User: A binder for this site has to cover a helix rich in aromatic side chains while accommodating the charged residues around it. The target is a polymerase nucleotidyl transferase domain-containing protein from Arsenicibacter rosenii.

Target sequence: MPYGAVVLPPETVSEVFVWNEQRQRLWDSYLCFKRKLRDLLLVDCRYWIDGSFSTKKDNPGDIDIVVLIPYEEFTKNIDQLKLLRRSVADVDCYFVETFPPEHPRYNIAKADELTWYYFFRTDRRKRLKGFIEINW

Starting 93-residue minibinder: QDFFDYDDFESEEDIKRAQKRVFRKYRDFFFNQFGVDVDNDSSIRGYAKEFKEVVKLYKKEGLDLSGVPLKELFVKFRRPAKFKEEKEEKENQ

Predicted structure:
């Protein structure tokens, strides 16, 4: 897998990463989470997928995601996002608020994004690796 | 404008000195907020190492973090770092 975020269509992620029953259960949980989030925000978001789901491990225990959400939708929905974060079993979710470059909060929010990017693109031995990005 | 002025990094020794300065300023914060002695906690030492690498990314992206409260930046950094530590512990069980 290339280093950093690899943008993939959802059908490609399903074809490549869902090869057994456990992975299908995790993928279904992710799709359930995505539907709930889409119903709340009414917009598409960037999803980063990392952890053992994005590896060759046969039976990952959960699916680890970061969702990058534009600040207007984040602020508007913050209480519901807190509830949603815990609403789907097997999905470990964190939210990252994003701002346009001209916004006063851009630098601190971009630092938050780059910190998640750093940890998602490094493995346990601090070697560079890839992780999945889906835009939907 | 304080912890994160990285314009003067010229060598590995300069980076090590900056890392030590960041640790000294965080030491009292960690102890007062979490009861953790930074000098004796190996997970905090690895955490500071990762922070140094992440700061290189901030500098490469040209971010201006002057005026950002130290606590806010620490929270932004700690959450992903703790996530990775917890996942690594689970993988070892």
């Amino acid at each position: 897998m290339p280093y950093g975020a690899v943008v993939l269509p959802p059908e490609t992620v399903s074809e490549v990463f869902v090869w057994n029953e456990q992975r299908q259960r995790l993928w279904d949980s992710y799709l359930c989470f995505k539907r709930k989030l889409r119903d709340l925000l009414l917009v598409d978001c960037r999803y980063w997928i990392d952890g053992s789901f994005s590896t060759k491990k046969d039976n990952p225990g959960d699916i680890d995601i970061v969702v990058l959400i534009p600040y207007e939708e984040f602020t508007k929905n913050i209480d519901q996002l807190k509830l949603l974060r815990r609403s789907v079993a097997d999905v470990d979710c964190y939210f990252v608020e994003t701002f346009p470059p001209e916004h006063p909060r851009y630098n601190i929010a971009k630092a938050d994004e780059l910190t998640w990017y750093y940890f998602f693109r490094t493995d346990r031995r601090k070697r560079l690796k890839g992780f999945i990005e889906i835009n939907w | 404008q304080d912890f994160f002025d990285y314009d003067d990094f010229e060598s590995e020794e300069d980076i090590k000195r900056a890392q030590k300065r960041v640790f000294r300023k965080y030491r009292d914060f960690f102890f007062n907020q979490f009861g953790v002695d930074v000098d004796n906690d190996s997970s905090i030492r690895g955490y500071a190492k990762e922070f140094k690498e992440v700061v290189k990314l901030y500098k490469k992206e040209g971010l201006d973090l002057s005026g950002v409260p130290l606590k806010e930046l620490f929270v932004k950094f700690r959450r992903p770092a703790k996530f990775k530590e917890e996942k690594e512990e689970k993988e070892n069980q």

Advisor: All structures and outcomes here are computed predictions, with no assay behind them. Each mutant is compared with the template, the best design so far.

User: Can you tell me whether p.Val54Ile, p.Tyr58Gln and p.Phe83Ala together damage the interface?

Advisor: Yes, predicted binding suffers. Binder positions 54 and 58, in helix 3, lose steady contact, including the tyrosine's hydrogen bond to target Thr115. In helix 4, Ala83 keeps target Tyr94 but no longer reaches Asp64, Trp116 or Phe120. Lost packing is the likely cause.

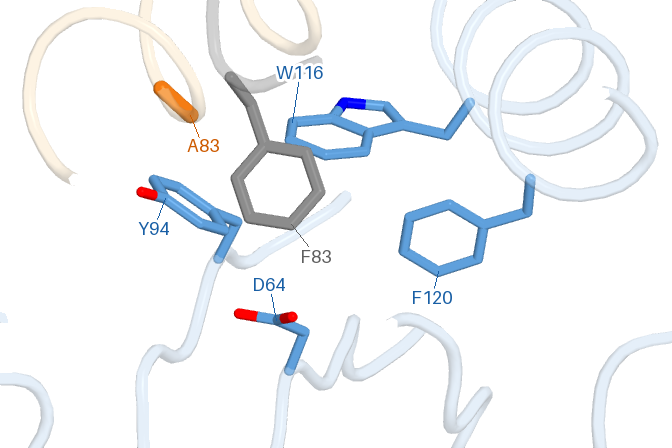
Position 83 in p.Phe83Ala, with the old side chain gray, the new one orange, and target Asp64, Tyr94, Trp116 and Phe120 blue. Here and below, any dashes link polar atoms that lie close in one sampled model; the text goes by what most predictions agree on, which may be fewer bonds.

User: True or false: p.Leu63Glu, p.Lys87Asn and p.Glu88Leu would cost the binder some binding.

Advisor: True, the predicted loss is large, and the mutant cannot be placed reliably. In the template, loop residue Leu63 rests on target Lys110 and Ala111, Lys87 pairs with target Asp62, Asp64 and Asp92, and Glu88 touches target Arg124. Removing both nonpolar packing and complementary charge may explain it.

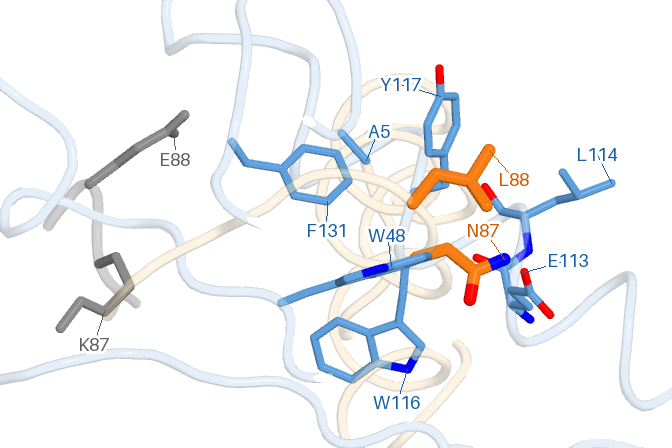
The p.Lys87Asn and p.Glu88Leu sites, overlaid on the template's pose, with target residues including Trp48, Trp116 and Tyr117.

User: Are p.Glu53Gln and p.Ala81Val harmful or helpful to the complex?

Advisor: Harmful, by prediction. Gln53 still meets target Tyr118, and Val81 still meets target Phe119. Binder Arg79 leaves target Trp116, but other contacts form, so the cause is unclear.

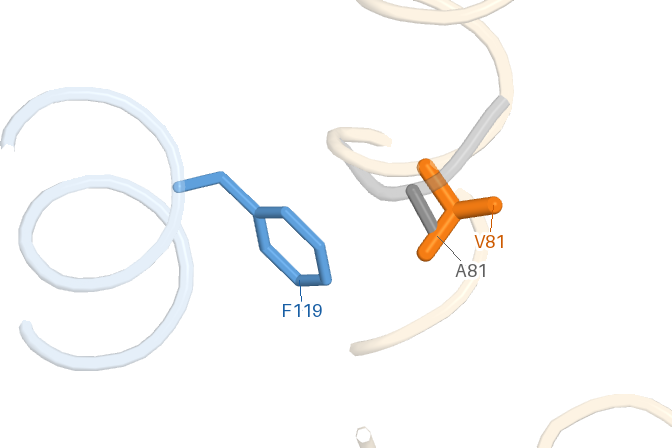
The p.Ala81Val site with target Phe119.

User: Would p.Gly46Ser, p.Glu50Asp and p.Val75Ser damage the interface?

Advisor: No, binding is predicted to benefit, and this becomes the template. Binder Asp50 keeps the glutamate's salt bridge to target Lys126 and its packing on Tyr118 and Phe119, and adds a hydrogen bond to Tyr118. The shorter acid may fit better, although the serines, neither in steady target contact, could also contribute.

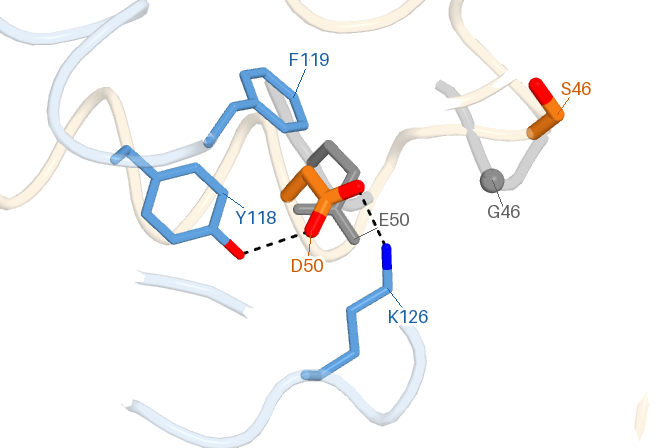
The p.Glu50Asp and p.Gly46Ser sites with target Tyr118, Phe119 and Lys126.

User: True or false: p.Asp50Asn, p.Val54Ile and p.Glu91Ala would cost binding.

Advisor: True, modelled binding falls sharply. Neutral Asn50 offers target Lys126 only a hydrogen bond in place of the salt bridge. Ile54 trades target Thr115 for Phe119, from which binder Phe77 and Ala81 detach, and Ala91 loses a faint touch on target Ser52. Lost charge and disturbed packing could both matter.

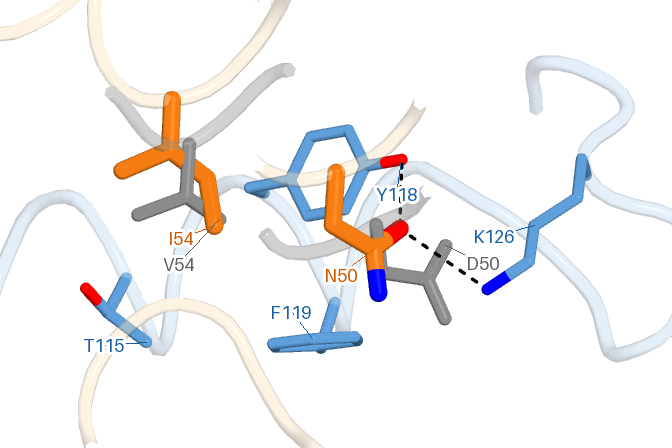
The p.Asp50Asn and p.Val54Ile sites with target Thr115, Tyr118, Phe119 and Lys126.

User: Do p.Tyr58Asn, p.Leu63Tyr and p.Arg79His harm or help?

Advisor: They are predicted to do great harm, leaving no dependable binding arrangement. The template's Tyr58 and Leu63 cover target Lys110, Ala111 and Leu114 between them, while Arg79 lies against target Tyr94. Asparagine is probably too short to replace the ring, and tyrosine may crowd position 63.

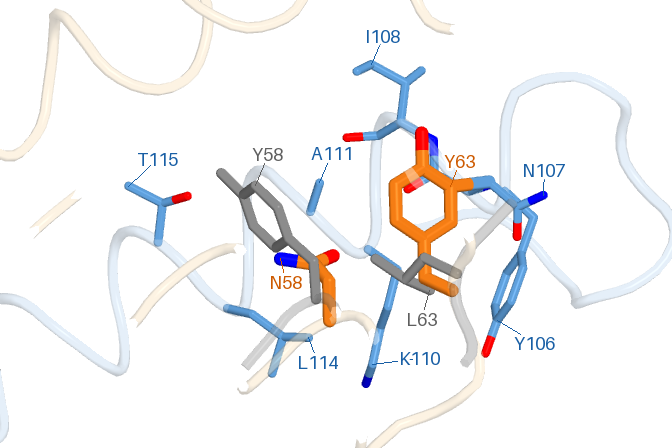
The p.Leu63Tyr and p.Tyr58Asn sites with target Lys110, Ala111, Leu114 and Thr115.

User: Could you tell me whether p.Leu57Lys, p.Pro80Lys and p.Ala81Met damage the interface?

Advisor: Yes, severely, in the prediction. All keep their target partners: Tyr118 for Lys57, Phe119 for Met81, and Thr115, Trp116 and Phe119 for Lys80, which adds a salt bridge to target Asp112. However, binder Asp50 lets go of target Tyr118 and Phe119. Longer side chains may disturb the fit against these rings.

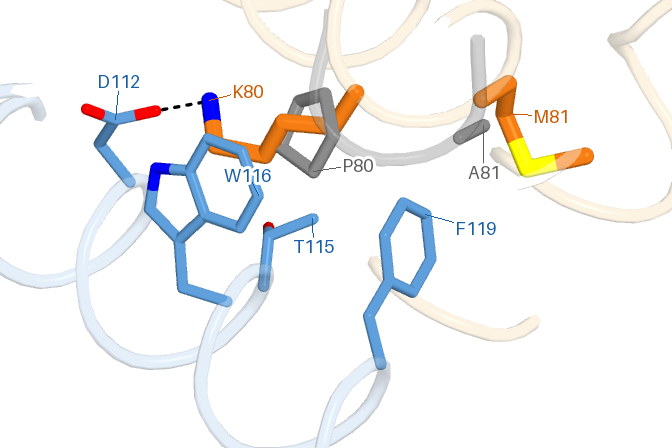
The p.Pro80Lys and p.Ala81Met sites with target Asp112, Thr115, Trp116 and Phe119.

User: True or false: p.Phe30Tyr and p.Ile44Met would weaken binding.

Advisor: False; the predicted gain is large, and this is the new template. Neither position, in helices 2 and 3 respectively, steadily touches the target before or after. Elsewhere, binder Ser46 gains a hydrogen bond to target Lys126, Arg79 regains target Trp116, and Lys84 hydrogen-bonds to the backbone of target Thr122. The effect seems indirect, perhaps through the binder's internal packing.

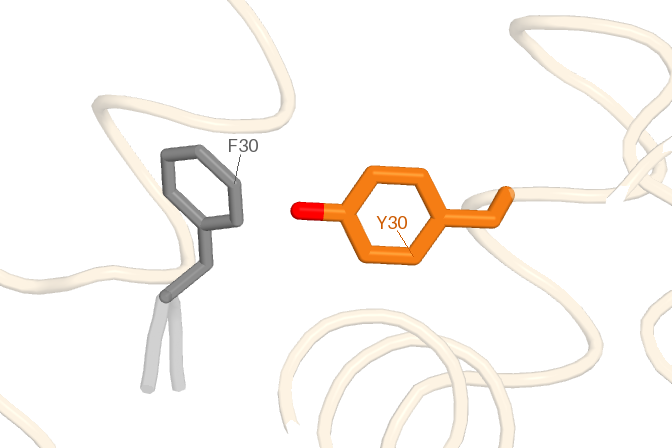
The p.Phe30Tyr site, with the old binder overlaid on the new pose and no target residue near enough to draw.

User: Is combining p.Glu61Leu, p.Phe83Tyr and p.Lys87Leu harmful or helpful?

Advisor: Very harmful, as modelled. Leu61 keeps target Leu114 but loses Lys110. Tyr83 stays against target Trp116 and Phe120 and hydrogen-bonds to the target's Asp50. Leu87 touches only target Gly51, giving up the lysine's salt bridges, which plausibly outweighs that new bond.

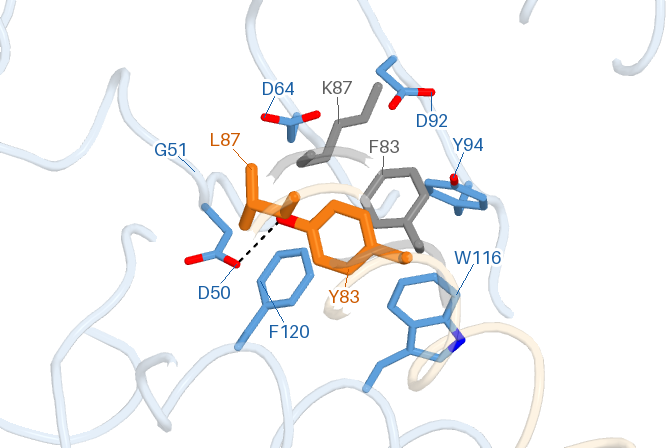
The p.Phe83Tyr and p.Lys87Leu sites with target Asp50, Gly51, Asp64, Asp92, Trp116 and Phe120.

User: Do p.Pro80Ala and p.Phe83Arg damage the interface?

Advisor: Yes, predicted binding weakens. Ala80 loses target Thr115. Arg83 forms a salt bridge with target Asp92 but loses Phe120, and binder Lys87 loses its bridge to target Asp64. The added charge apparently does not repay these losses.

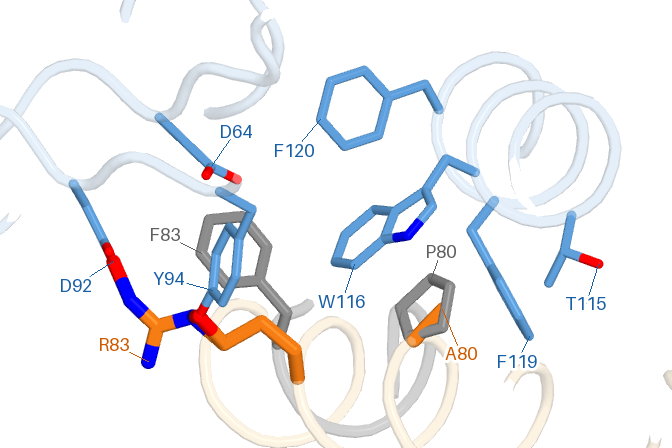
The p.Phe83Arg and p.Pro80Ala sites with target Asp64, Asp92, Thr115, Trp116 and Phe120.

User: True or false: p.Glu61Leu, p.Leu63Phe and p.Glu91Asp would cost binding.

Advisor: True, the computed loss is heavy, with no trustworthy pose. The template's Glu61 and Leu63 both lean on target Lys110, and Glu91 reaches target Ser52 and Lys57. Removing one acid, shortening another and enlarging the leucine could each contribute.

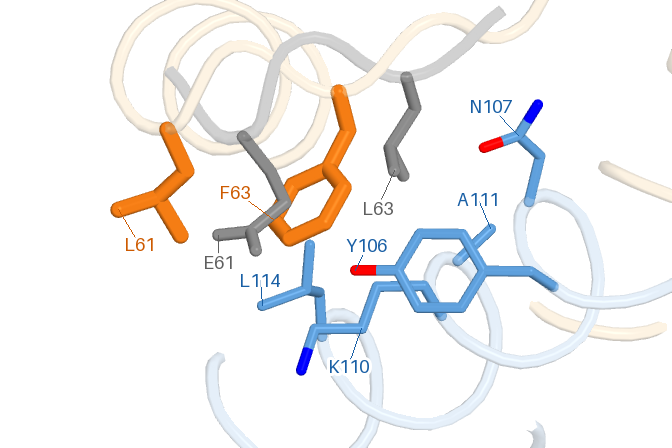
The p.Leu63Phe and p.Glu61Leu sites with target Lys110, Ala111 and Leu114.

User: Are p.Leu63Tyr, p.Val68Met and p.Pro80Thr harmful or helpful?

Advisor: Strongly harmful in the prediction, and again the binder's placement is uncertain. The mutations replace Leu63 on target Lys110 and Ala111, Val68 on target Ile108, and Pro80 against target Trp116 and Phe119. A ring at 63 may fit poorly, though it is never tested alone.

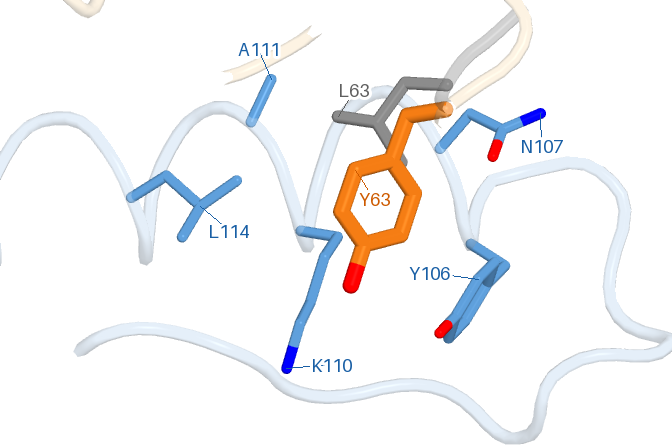
The p.Leu63Tyr site with target Asn107, Lys110 and Ala111.

User: Would p.Leu63Val and p.Lys87Arg damage the interface?

Advisor: Yes, expected binding drops steeply. Val63 exchanges target Ala111 for Asn107. Arg87 is still positive, yet it only grazes target Asp64 and makes none of the lysine's salt bridges, suggesting that shape matters alongside charge.

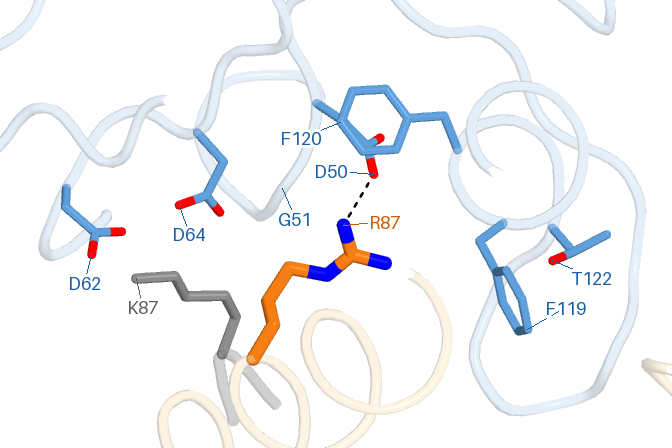
The p.Lys87Arg site with target Asp50, Asp62 and Asp64.

User: True or false: p.Ser46Gly, p.Leu63Val and p.Asp64Glu would cost binding.

Advisor: True, some predicted binding is lost. Gly46 drops the hydrogen bond to target Lys126, and Val63 again leaves target Ala111. Binder Glu64 keeps the backbone hydrogen bond to target Asn107, so the first two mutations are likelier causes.

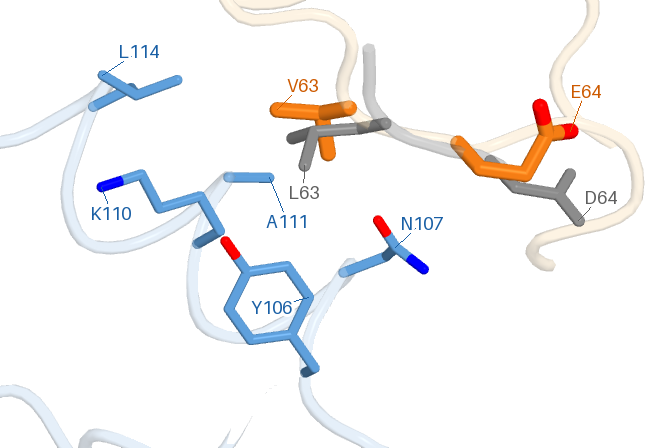
The p.Leu63Val and p.Asp64Glu sites with target Asn107, Lys110 and Ala111.

User: Do p.Phe83His and p.Lys87Arg harm or help?

Advisor: They harm predicted binding greatly, even though Arg87 keeps the salt bridges here. His83 hydrogen-bonds to target Asp64 but loses Phe120, and binder Lys84 loses its bridge to the target's Asp50. A smaller, polar ring may fill this spot less well.

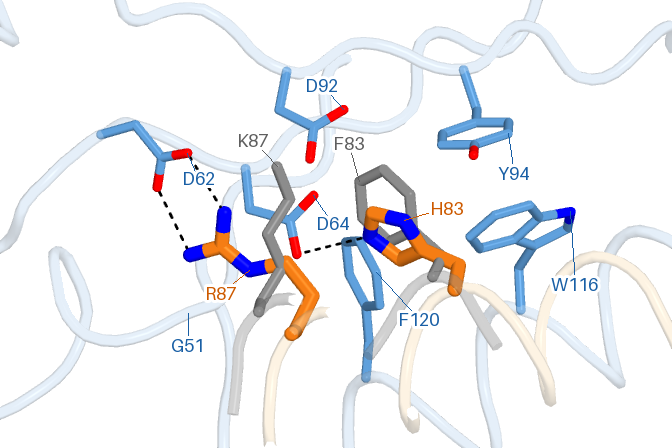
The p.Phe83His and p.Lys87Arg sites with target Asp62, Asp64, Asp92, Trp116 and Phe120.

User: Can you tell me whether p.Ser46Asp, p.Leu57Phe and p.Phe83Arg damage the interface?

Advisor: Yes, modelled binding suffers badly, and the binder shifts. Asp46 loses target Lys126, while Phe57 extends to target Tyr117 and Arg121. Arg83 pairs with the target's Asp50 and Asp64 but loses Phe120. The binder's own Asp50 leaves target Tyr118 and Phe119, so the new contacts seem to displace more useful ones.

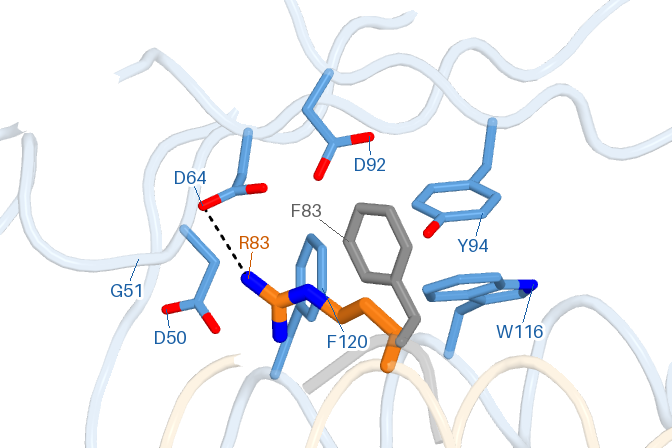
The p.Phe83Arg site with target Asp50, Asp64, Trp116 and Phe120.

User: Which design comes out best, and what does this target want?

Advisor: The best carries p.Phe30Tyr, p.Ile44Met, p.Gly46Ser, p.Glu50Asp and p.Val75Ser. It is predicted to bind far better than the start, with a confidently modelled interface.

Final sequence: QDFFDYDDFESEEDIKRAQKRVFRKYRDFYFNQFGVDVDNDSSMRSYAKDFKEVVKLYKKEGLDLSGVPLKELFSKFRRPAKFKEEKEEKENQ

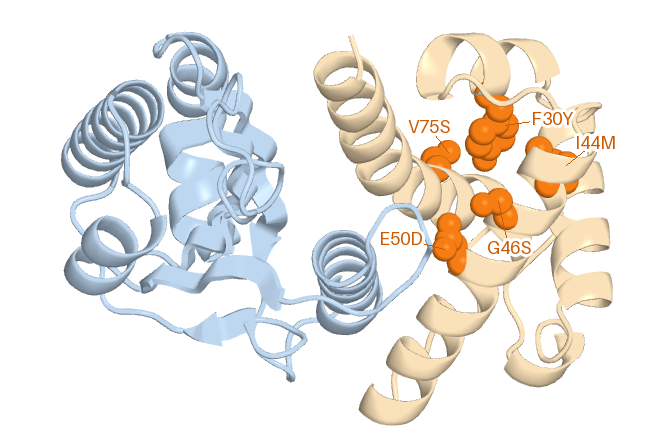
The whole final complex, with the target pale blue, the binder pale orange and side chains that differ from the start as orange spheres.

Because mutations come in groups, preferences at single positions are inferences. The predictions favor close packing along the target's helix: binder Val54, Leu57 and Tyr58 over target Ala111 to Tyr118, Leu63 on target Lys110 and Ala111, compact Pro80 and Ala81 on target Phe119, and Phe83 against target Trp116 and Phe120.

Around that core, they favor a short acid at binder position 50 and serine at 46 for target Lys126, and lysine at 87 for target Asp62, Asp64 and Asp92. Tyr30 and Met44 are worth keeping together despite making no steady target contact.

They disfavor resizing Leu63, enlarging positions 54 and 81, neutralizing 50 or 87, putting arginine at 87, and trading hydrophobic packing at 80 or 83 for an extra polar contact.